**Biochemist:** The target is a phosphopantetheine-binding protein from the Terrabacteria group.

Target sequence: MNIPANTDAVRAYERLLVGLARAAGRQEQDRVLIETPLRDLGFESVSLVALYGAVERALGMEWSETVPQEALRSIAAMAVYLAETEGMPS

Starting nanobody: QVQLQESGGGLVQPGGSLRLSCAASGSISSMNFLGWYRQDPGKGRELVALINSGDNTIYAGSVKGRFTISRDNAKNTVYLEMSSLKPEDTAVYYCNALRFPGRASAEEFWGQGTQVTVSS

The two are predicted to dock like this:
Amino acid sequence: MNIPANTDAVRAYERLLVGLARAAGRQEQDRVLIETPLRDLGFESVSLVALYGAVERALGMEWSETVPQEALRSIAAMAVYLAETEGMPS
Amino acid sequence: QVQLQESGGGLVQPGGSLRLSCAASGSISSMNFLGWYRQDPGKGRELVALINSGDNTIYAGSVKGRFTISRDNAKNTVYLEMSSLKPEDTAVYYCNALRFPGRASAEEFWGQGTQVTVSS
Repeated sequence: MNIPANTDAVRAYERLLVGLARAAGRQEQDRVLIETPLRDLGFESVSLVALYGAVERALGMEWSETVPQEALRSIAAMAVYLAETEGMPS
Repeated sequence: QVQLQESGGGLVQPGGSLRLSCAASGSISSMNFLGWYRQDPGKGRELVALINSGDNTIYAGSVKGRFTISRDNAKNTVYLEMSSLKPEDTAVYYCNALRFPGRASAEEFWGQGTQVTVSS
């Protein structure tokens, strides 16, 4: 099956995603940004689309239509998802 | 192992300009992300500017329009051009390089930081 996700990779994605959220104007502490569902932080549909787009641009990727909704629920979930997929092309 | 060394920090008056440089001991062209973060004492590091391997950039809202990140792969150097500096920009600035060499794997490198102080 799979090897458990490398915690260093998960933490690296978390740091990147926190940075993108702050670039979009969020001021919450890192732990709150990472652990709290984005909807509960007040991200509305337009703001979520903007955040997901920023991630795509930063990572050079496109979110697949098959990505589970749960993977997009929080920064923590997104980080785990990104760490579990294939490495980023360079 | 890549080592990063920042330079160019210092004391500047409000409205002034600085150029930060980050020299890498190895190739930066293989990095997925290069960036600048800053930190006030007792707080976490926050993203200031990020550039990916395709030269797409992201900026913190507080610096957009005033700061520009760039890189020179031939010189293995990352830059942050800072203009219209404000006292709120006072912080230690850190260079960061991040590579994801494979599935569930990450390599992250930090410089030791350079102090920027904006004060009248």

**Structural biologist:** The structures are computed, so every effect on binding is a prediction rather than a measurement.

**Biochemist:** Numbering each chain sequentially, the first round swaps the nanobody's phenylalanine 33 to arginine, alanine 104 to serine and serine 105 to glycine. What happens?

**Structural biologist:** Predicted affinity falls sharply, and the starting design remains the incumbent. Its Phe33, in CDR1, lies against the target's Leu16, Ala58, Leu59 and Met88. A charge probably suits that greasy patch poorly, but the variant has no reliable placement, and the two CDR3 swaps may contribute.

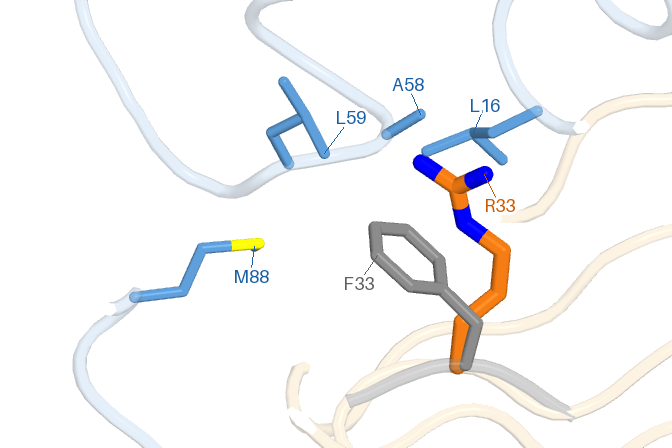
Phenylalanine 33 to arginine, overlaid on the earlier pose, with the old side chain gray, the new orange, and target Leu16, Ala58, Leu59 and Met88 blue. Throughout, dashed lines are the polar contacts of just the one model drawn; the description keeps to bonds found in a majority of the models.

**Biochemist:** What about tyrosine 59 to methionine with phenylalanine 100 to methionine?

**Structural biologist:** That pair is inferior by the score and is dropped. Binder position 59 only grazes target Ala23 either way. In CDR3, Phe100 spans target Ala12, Tyr13 and Met88, whereas methionine keeps only Tyr13. The binder's hydrogen bonds to the backbone of target Arg57 and Ala83 also disappear.

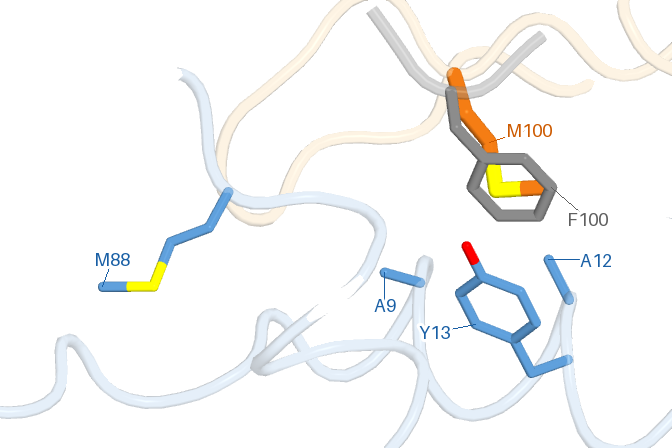
Phenylalanine 100 to methionine, beside target Ala9, Ala12, Tyr13 and Met88.

**Biochemist:** And isoleucine 58 to valine with proline 101 to leucine?

**Structural biologist:** The modelled interface improves, making this the incumbent. In CDR2, the shorter Val58 trades target Leu20 for Arg57 and Ala58, while the framework's Leu47 and Ala60 pick up target Leu20 and Ala23. Leu101 merely brushes target Met88. The nanobody may be settling differently, though neither swap can be credited alone.

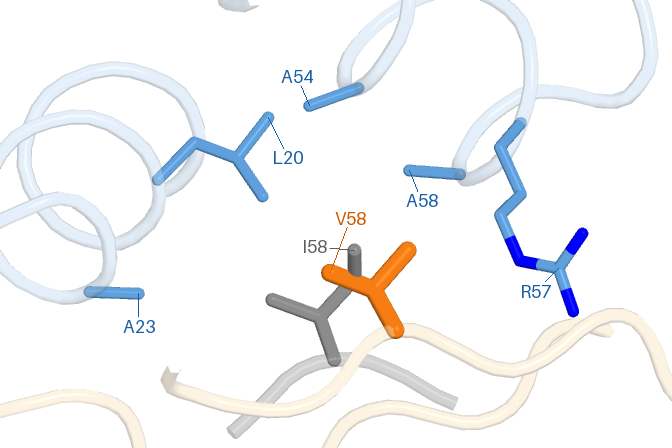
Isoleucine 58 to valine, near target Leu20, Arg57 and Ala58.

**Biochemist:** How do phenylalanine 33 to tyrosine and glycine 102 to tyrosine fare?

**Structural biologist:** They are strongly disfavored by the calculation, so neither stays. Tyr33 meets the same target Leu16, Ala58 and Leu59, and Tyr102 only skims Met88. Burying a hydroxyl or losing a flexible glycine could be costly, but the contacts hardly explain so large a drop.

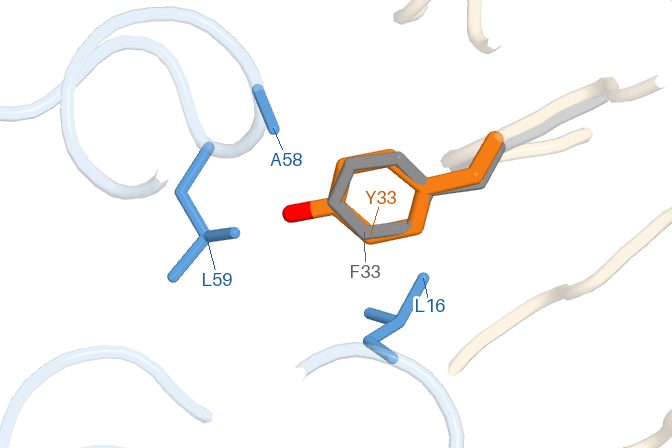
Phenylalanine 33 to tyrosine, with target Leu16, Ala58 and Leu59.

**Biochemist:** What comes of leucine 98 to isoleucine and glycine 102 to asparagine?

**Structural biologist:** Predicted affinity rises, and both carry forward. Binder residue 98 shifts from target Ala12 to Leu16, and the framework's Trp110 gains contact with target Arg15. Asn102 stays as peripheral as glycine was. Better packing along that helix is plausible, but the swaps are not separated.

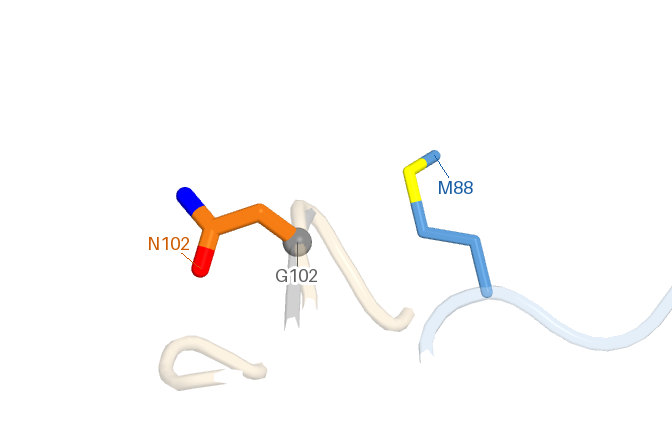
Glycine 102 to asparagine, near target Met88.

**Biochemist:** Now phenylalanine 100 to methionine with asparagine 102 to glutamine?

**Structural biologist:** The modelled interface deteriorates badly, and the incumbent stands. Met100 keeps target Ala9 and Tyr13 but loses Ala12 and Pro89, although Gln102 reaches that proline. Binder Arg103 also loses its hydrogen bond to the backbone of target Glu84. A flexible chain may be a poor substitute for a broad ring.

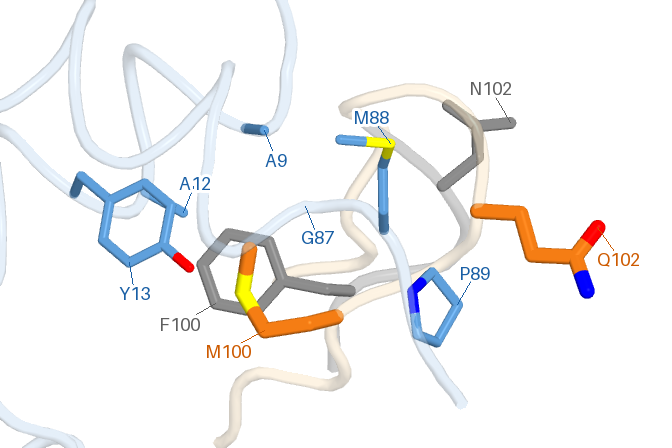
Phenylalanine 100 to methionine and asparagine 102 to glutamine, among target Ala9, Ala12, Tyr13 and Pro89.

**Biochemist:** What do asparagine 52 to aspartate and valine 58 to isoleucine do?

**Structural biologist:** They are predicted to destabilize the complex greatly and are discarded. Asn52, in CDR2, hydrogen-bonds to the backbone of target Ala58, while aspartate makes no lasting contact, perhaps because it cannot donate to a carbonyl. Ile58 also gives up valine's contact with target Arg57.

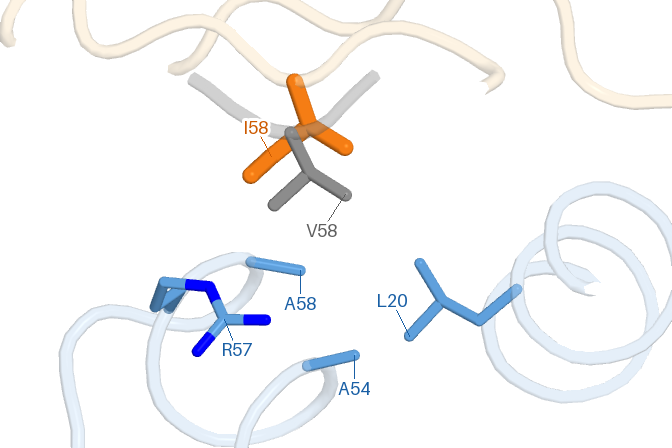
Valine 58 to isoleucine, beside target Leu20, Ala54, Arg57 and Ala58.

**Biochemist:** And alanine 106 to serine by itself?

**Structural biologist:** Predicted affinity falls, so alanine stays. It sits lightly by target Asp8, Ala9 and Ala12, and serine adds a hydrogen bond to the Asp8 backbone. That bond may not repay the cost of stripping water from the hydroxyl.

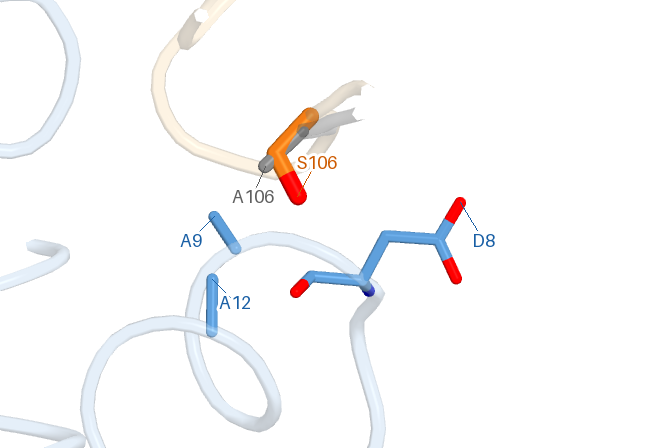
Alanine 106 to serine, with target Asp8, Ala9 and Ala12.

**Biochemist:** What about phenylalanine 33 to valine?

**Structural biologist:** It is superior by the score and becomes the incumbent. Valine keeps target Leu16 while releasing Ala58 and Leu59, and binder Asn52 regains its hydrogen bond to the backbone of target Arg57. Some packing is lost elsewhere too, but the smaller side chain may let CDR2 sit more comfortably.

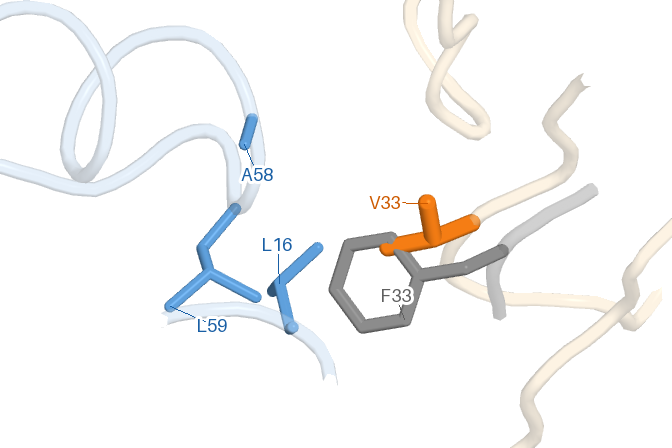
Phenylalanine 33 to valine, near target Leu16, Ala58 and Leu59.

**Biochemist:** This round combines leucine 50 to methionine, threonine 57 to glutamine and valine 58 to phenylalanine. The result?

**Structural biologist:** The calculation disfavors it, and nothing is kept. Met50 moves from target Ala58 to Leu16, Gln57 finds no stable partner, and Phe58 spreads over target Leu20, Ala23, Ala54 and Ala58. Binder Asn52 loses its bond to target Arg57, and binder Ala60 leaves Ala23, suggesting that added bulk displaces neighbors.

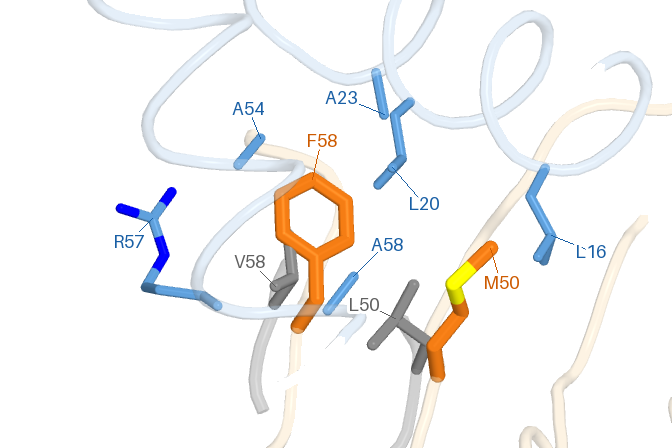
Valine 58 to phenylalanine and leucine 50 to methionine, among target Leu16, Leu20, Ala23, Ala54 and Ala58.

**Biochemist:** And serine 30 to glycine?

**Structural biologist:** Predicted affinity is essentially unchanged, and the incumbent keeps serine. Neither residue at this CDR1 position engages the target consistently.

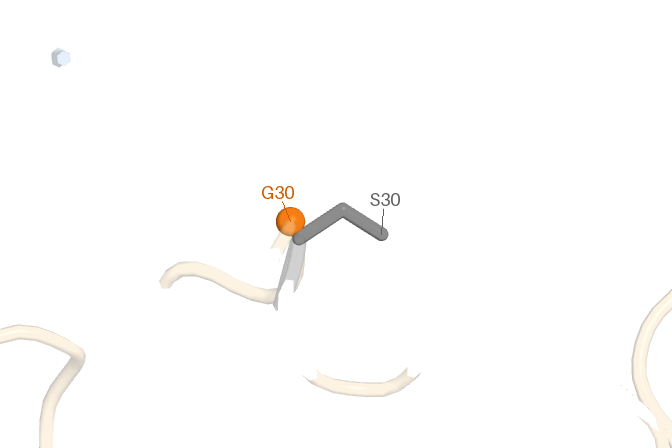
Serine 30 to glycine, with no target residue close enough to draw.

**Biochemist:** How about leucine 50 to valine, arginine 103 to threonine and alanine 104 to isoleucine?

**Structural biologist:** Together they are predicted to stabilize the complex, and all are adopted. Val50 still touches target Ala58. Thr103 gives up arginine's salt bridge to target Glu84 and its contacts with Ile3 and Ala83, resting on Glu84, Gly87 and Met88. Ile104 preserves the backbone hydrogen bonds to target Asp8 and Ala9, and binder Val58 gains target Ala54. The salt bridge seems dispensable here, though the source of the gain is unclear.

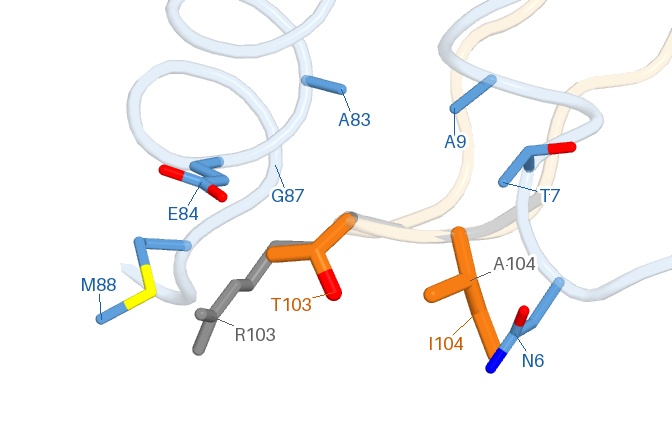
Arginine 103 to threonine and alanine 104 to isoleucine, near target Ala9, Glu84, Gly87 and Met88.

**Biochemist:** What follows from phenylalanine 100 to leucine with isoleucine 104 to glutamate?

**Structural biologist:** The variant is far inferior by the score and is set aside. Phe100 reaches target Ala12, Tyr13 and Leu59, but leucine reaches only Tyr13. Glu104 retains the backbone bonds and adds target Thr7, yet brings a negative charge near Asp8. Either change could hurt.

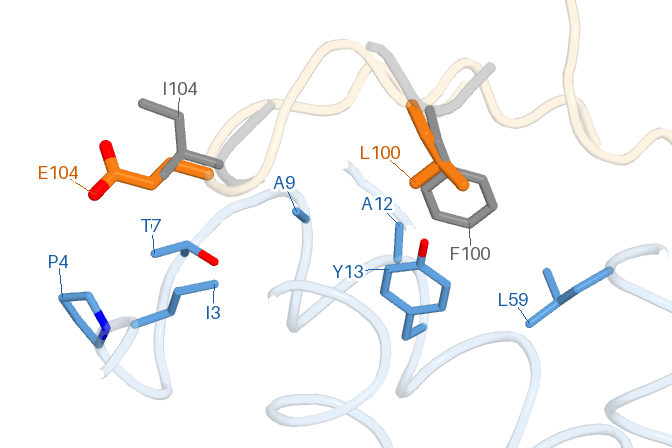
Isoleucine 104 to glutamate and phenylalanine 100 to leucine, with target Thr7, Ala12, Tyr13 and Leu59.

**Biochemist:** And asparagine 52 to glutamine with phenylalanine 100 to tyrosine?

**Structural biologist:** Predicted affinity falls steeply, leaving the incumbent in place. No dependable binding geometry emerges, so explanations are tentative. Glutamine may be too long for asparagine's bond to the target Arg57 backbone, and tyrosine's hydroxyl may fit poorly among target Ala12, Tyr13 and Leu59.

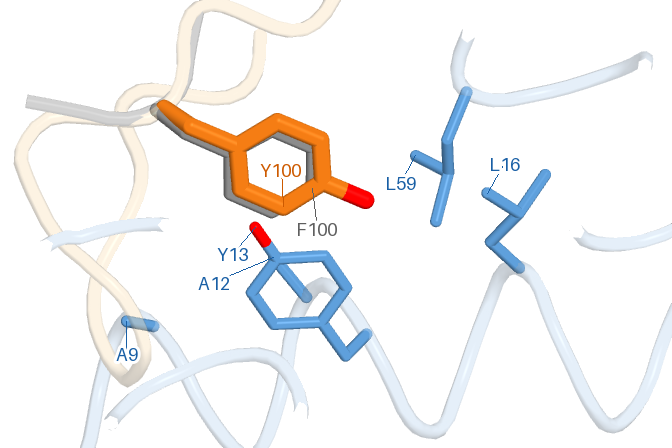
Phenylalanine 100 to tyrosine, overlaid on the earlier pose beside target Ala12, Tyr13 and Leu59.

**Biochemist:** What of valine 33 to isoleucine, isoleucine 98 to valine and threonine 103 to phenylalanine?

**Structural biologist:** They are about level by the score, so the incumbent holds. Ile33 adds target Leu59 to Leu16, and binder position 98 still just grazes target Ala12. Phe103 trades target Glu84 and Met88 for Met1 and Ile3, and forms a backbone hydrogen bond with Gly87. Extra contacts need not raise predicted affinity.

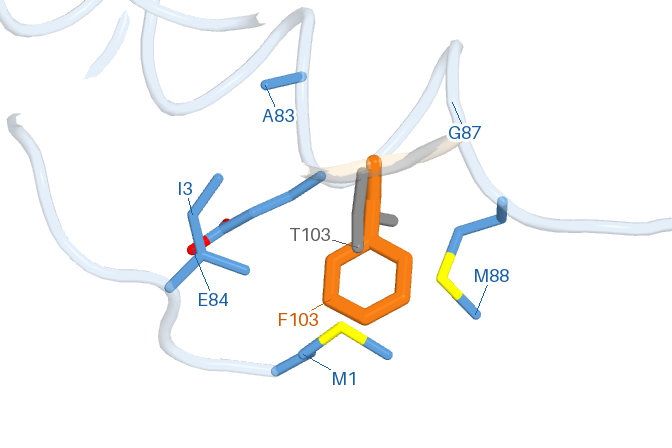
Threonine 103 to phenylalanine, among target Met1, Ile3, Glu84, Gly87 and Met88.

**Biochemist:** How do asparagine 52 to tyrosine, threonine 57 to leucine and glutamate 108 to tryptophan fare?

**Structural biologist:** The calculation heavily disfavors them, and none is retained. In the incumbent, Asn52 and Thr57 hydrogen-bond with target Arg57, and Glu108 forms a salt bridge with target Arg15. Tryptophan cannot supply that charge, and tyrosine may crowd CDR2, but the variant's position is too uncertain to tell.

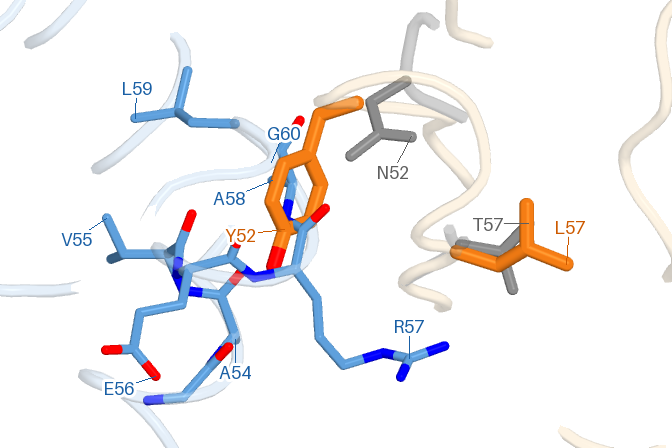
Asparagine 52 to tyrosine and threonine 57 to leucine, overlaid on the earlier pose along target Gly53 to Gly60.

**Biochemist:** And phenylalanine 100 to tyrosine, threonine 103 to serine and serine 105 to glycine?

**Structural biologist:** These are predicted to destabilize the complex severely and are dropped. The variant cannot be placed with confidence. Tyrosine's hydroxyl is again a suspect, but Ser103 lacks threonine's methyl for packing near target Glu84, Gly87 and Met88, and Gly105 may loosen CDR3.

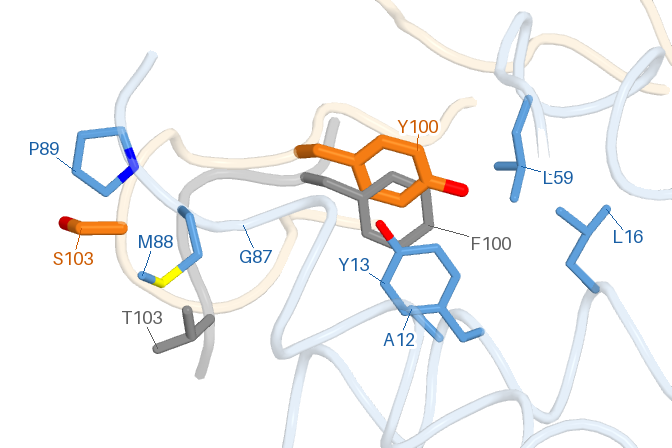
Threonine 103 to serine and phenylalanine 100 to tyrosine, overlaid on the earlier pose near target Ala12, Tyr13, Gly87 and Met88.

**Biochemist:** Which design is best overall?

**Structural biologist:** The incumbent carrying Val33, Val50, Val58, Ile98, Leu101, Asn102, Thr103 and Ile104. It is far superior to the start by the score, and its interface is confidently modelled.

Final sequence: QVQLQESGGGLVQPGGSLRLSCAASGSISSMNVLGWYRQDPGKGRELVAVINSGDNTVYAGSVKGRFTISRDNAKNTVYLEMSSLKPEDTAVYYCNAIRFLNTISAEEFWGQGTQVTVSS

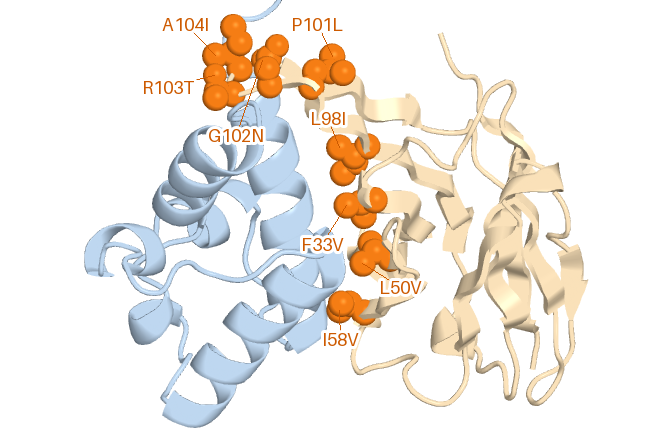
The whole final complex, with the target pale blue, the binder pale orange and side chains that differ from the start as orange spheres.

**Biochemist:** So what does this target want from a binder?

**Structural biologist:** The predictions favor compact hydrophobic side chains against its helices: binder Val33 on target Leu16, Val50 on Ala58, and Val58 across Leu20, Ala54, Arg57 and Ala58. The framework's Leu47 and Ala60 extend that surface. Of the adopted swaps, only valine at 33 shows its benefit in isolation.

They also favor keeping the binder's Phe100 ring against target Ala12, Tyr13 and Leu59, and its Asn52 amide on the target Arg57 backbone. Every variant replacing either fares worse, though always alongside other swaps. Elsewhere in CDR3, Thr103 rests near target Met88, the backbone of Ile104 pairs with target Asp8 and Ala9, and Glu108 offers a negative charge to target Arg15.

The predictions argue against serine at binder position 106 and, less directly, against polar bulk at 33 and larger side chains in CDR2. They favor a close fit that preserves these anchors over simply adding contacts.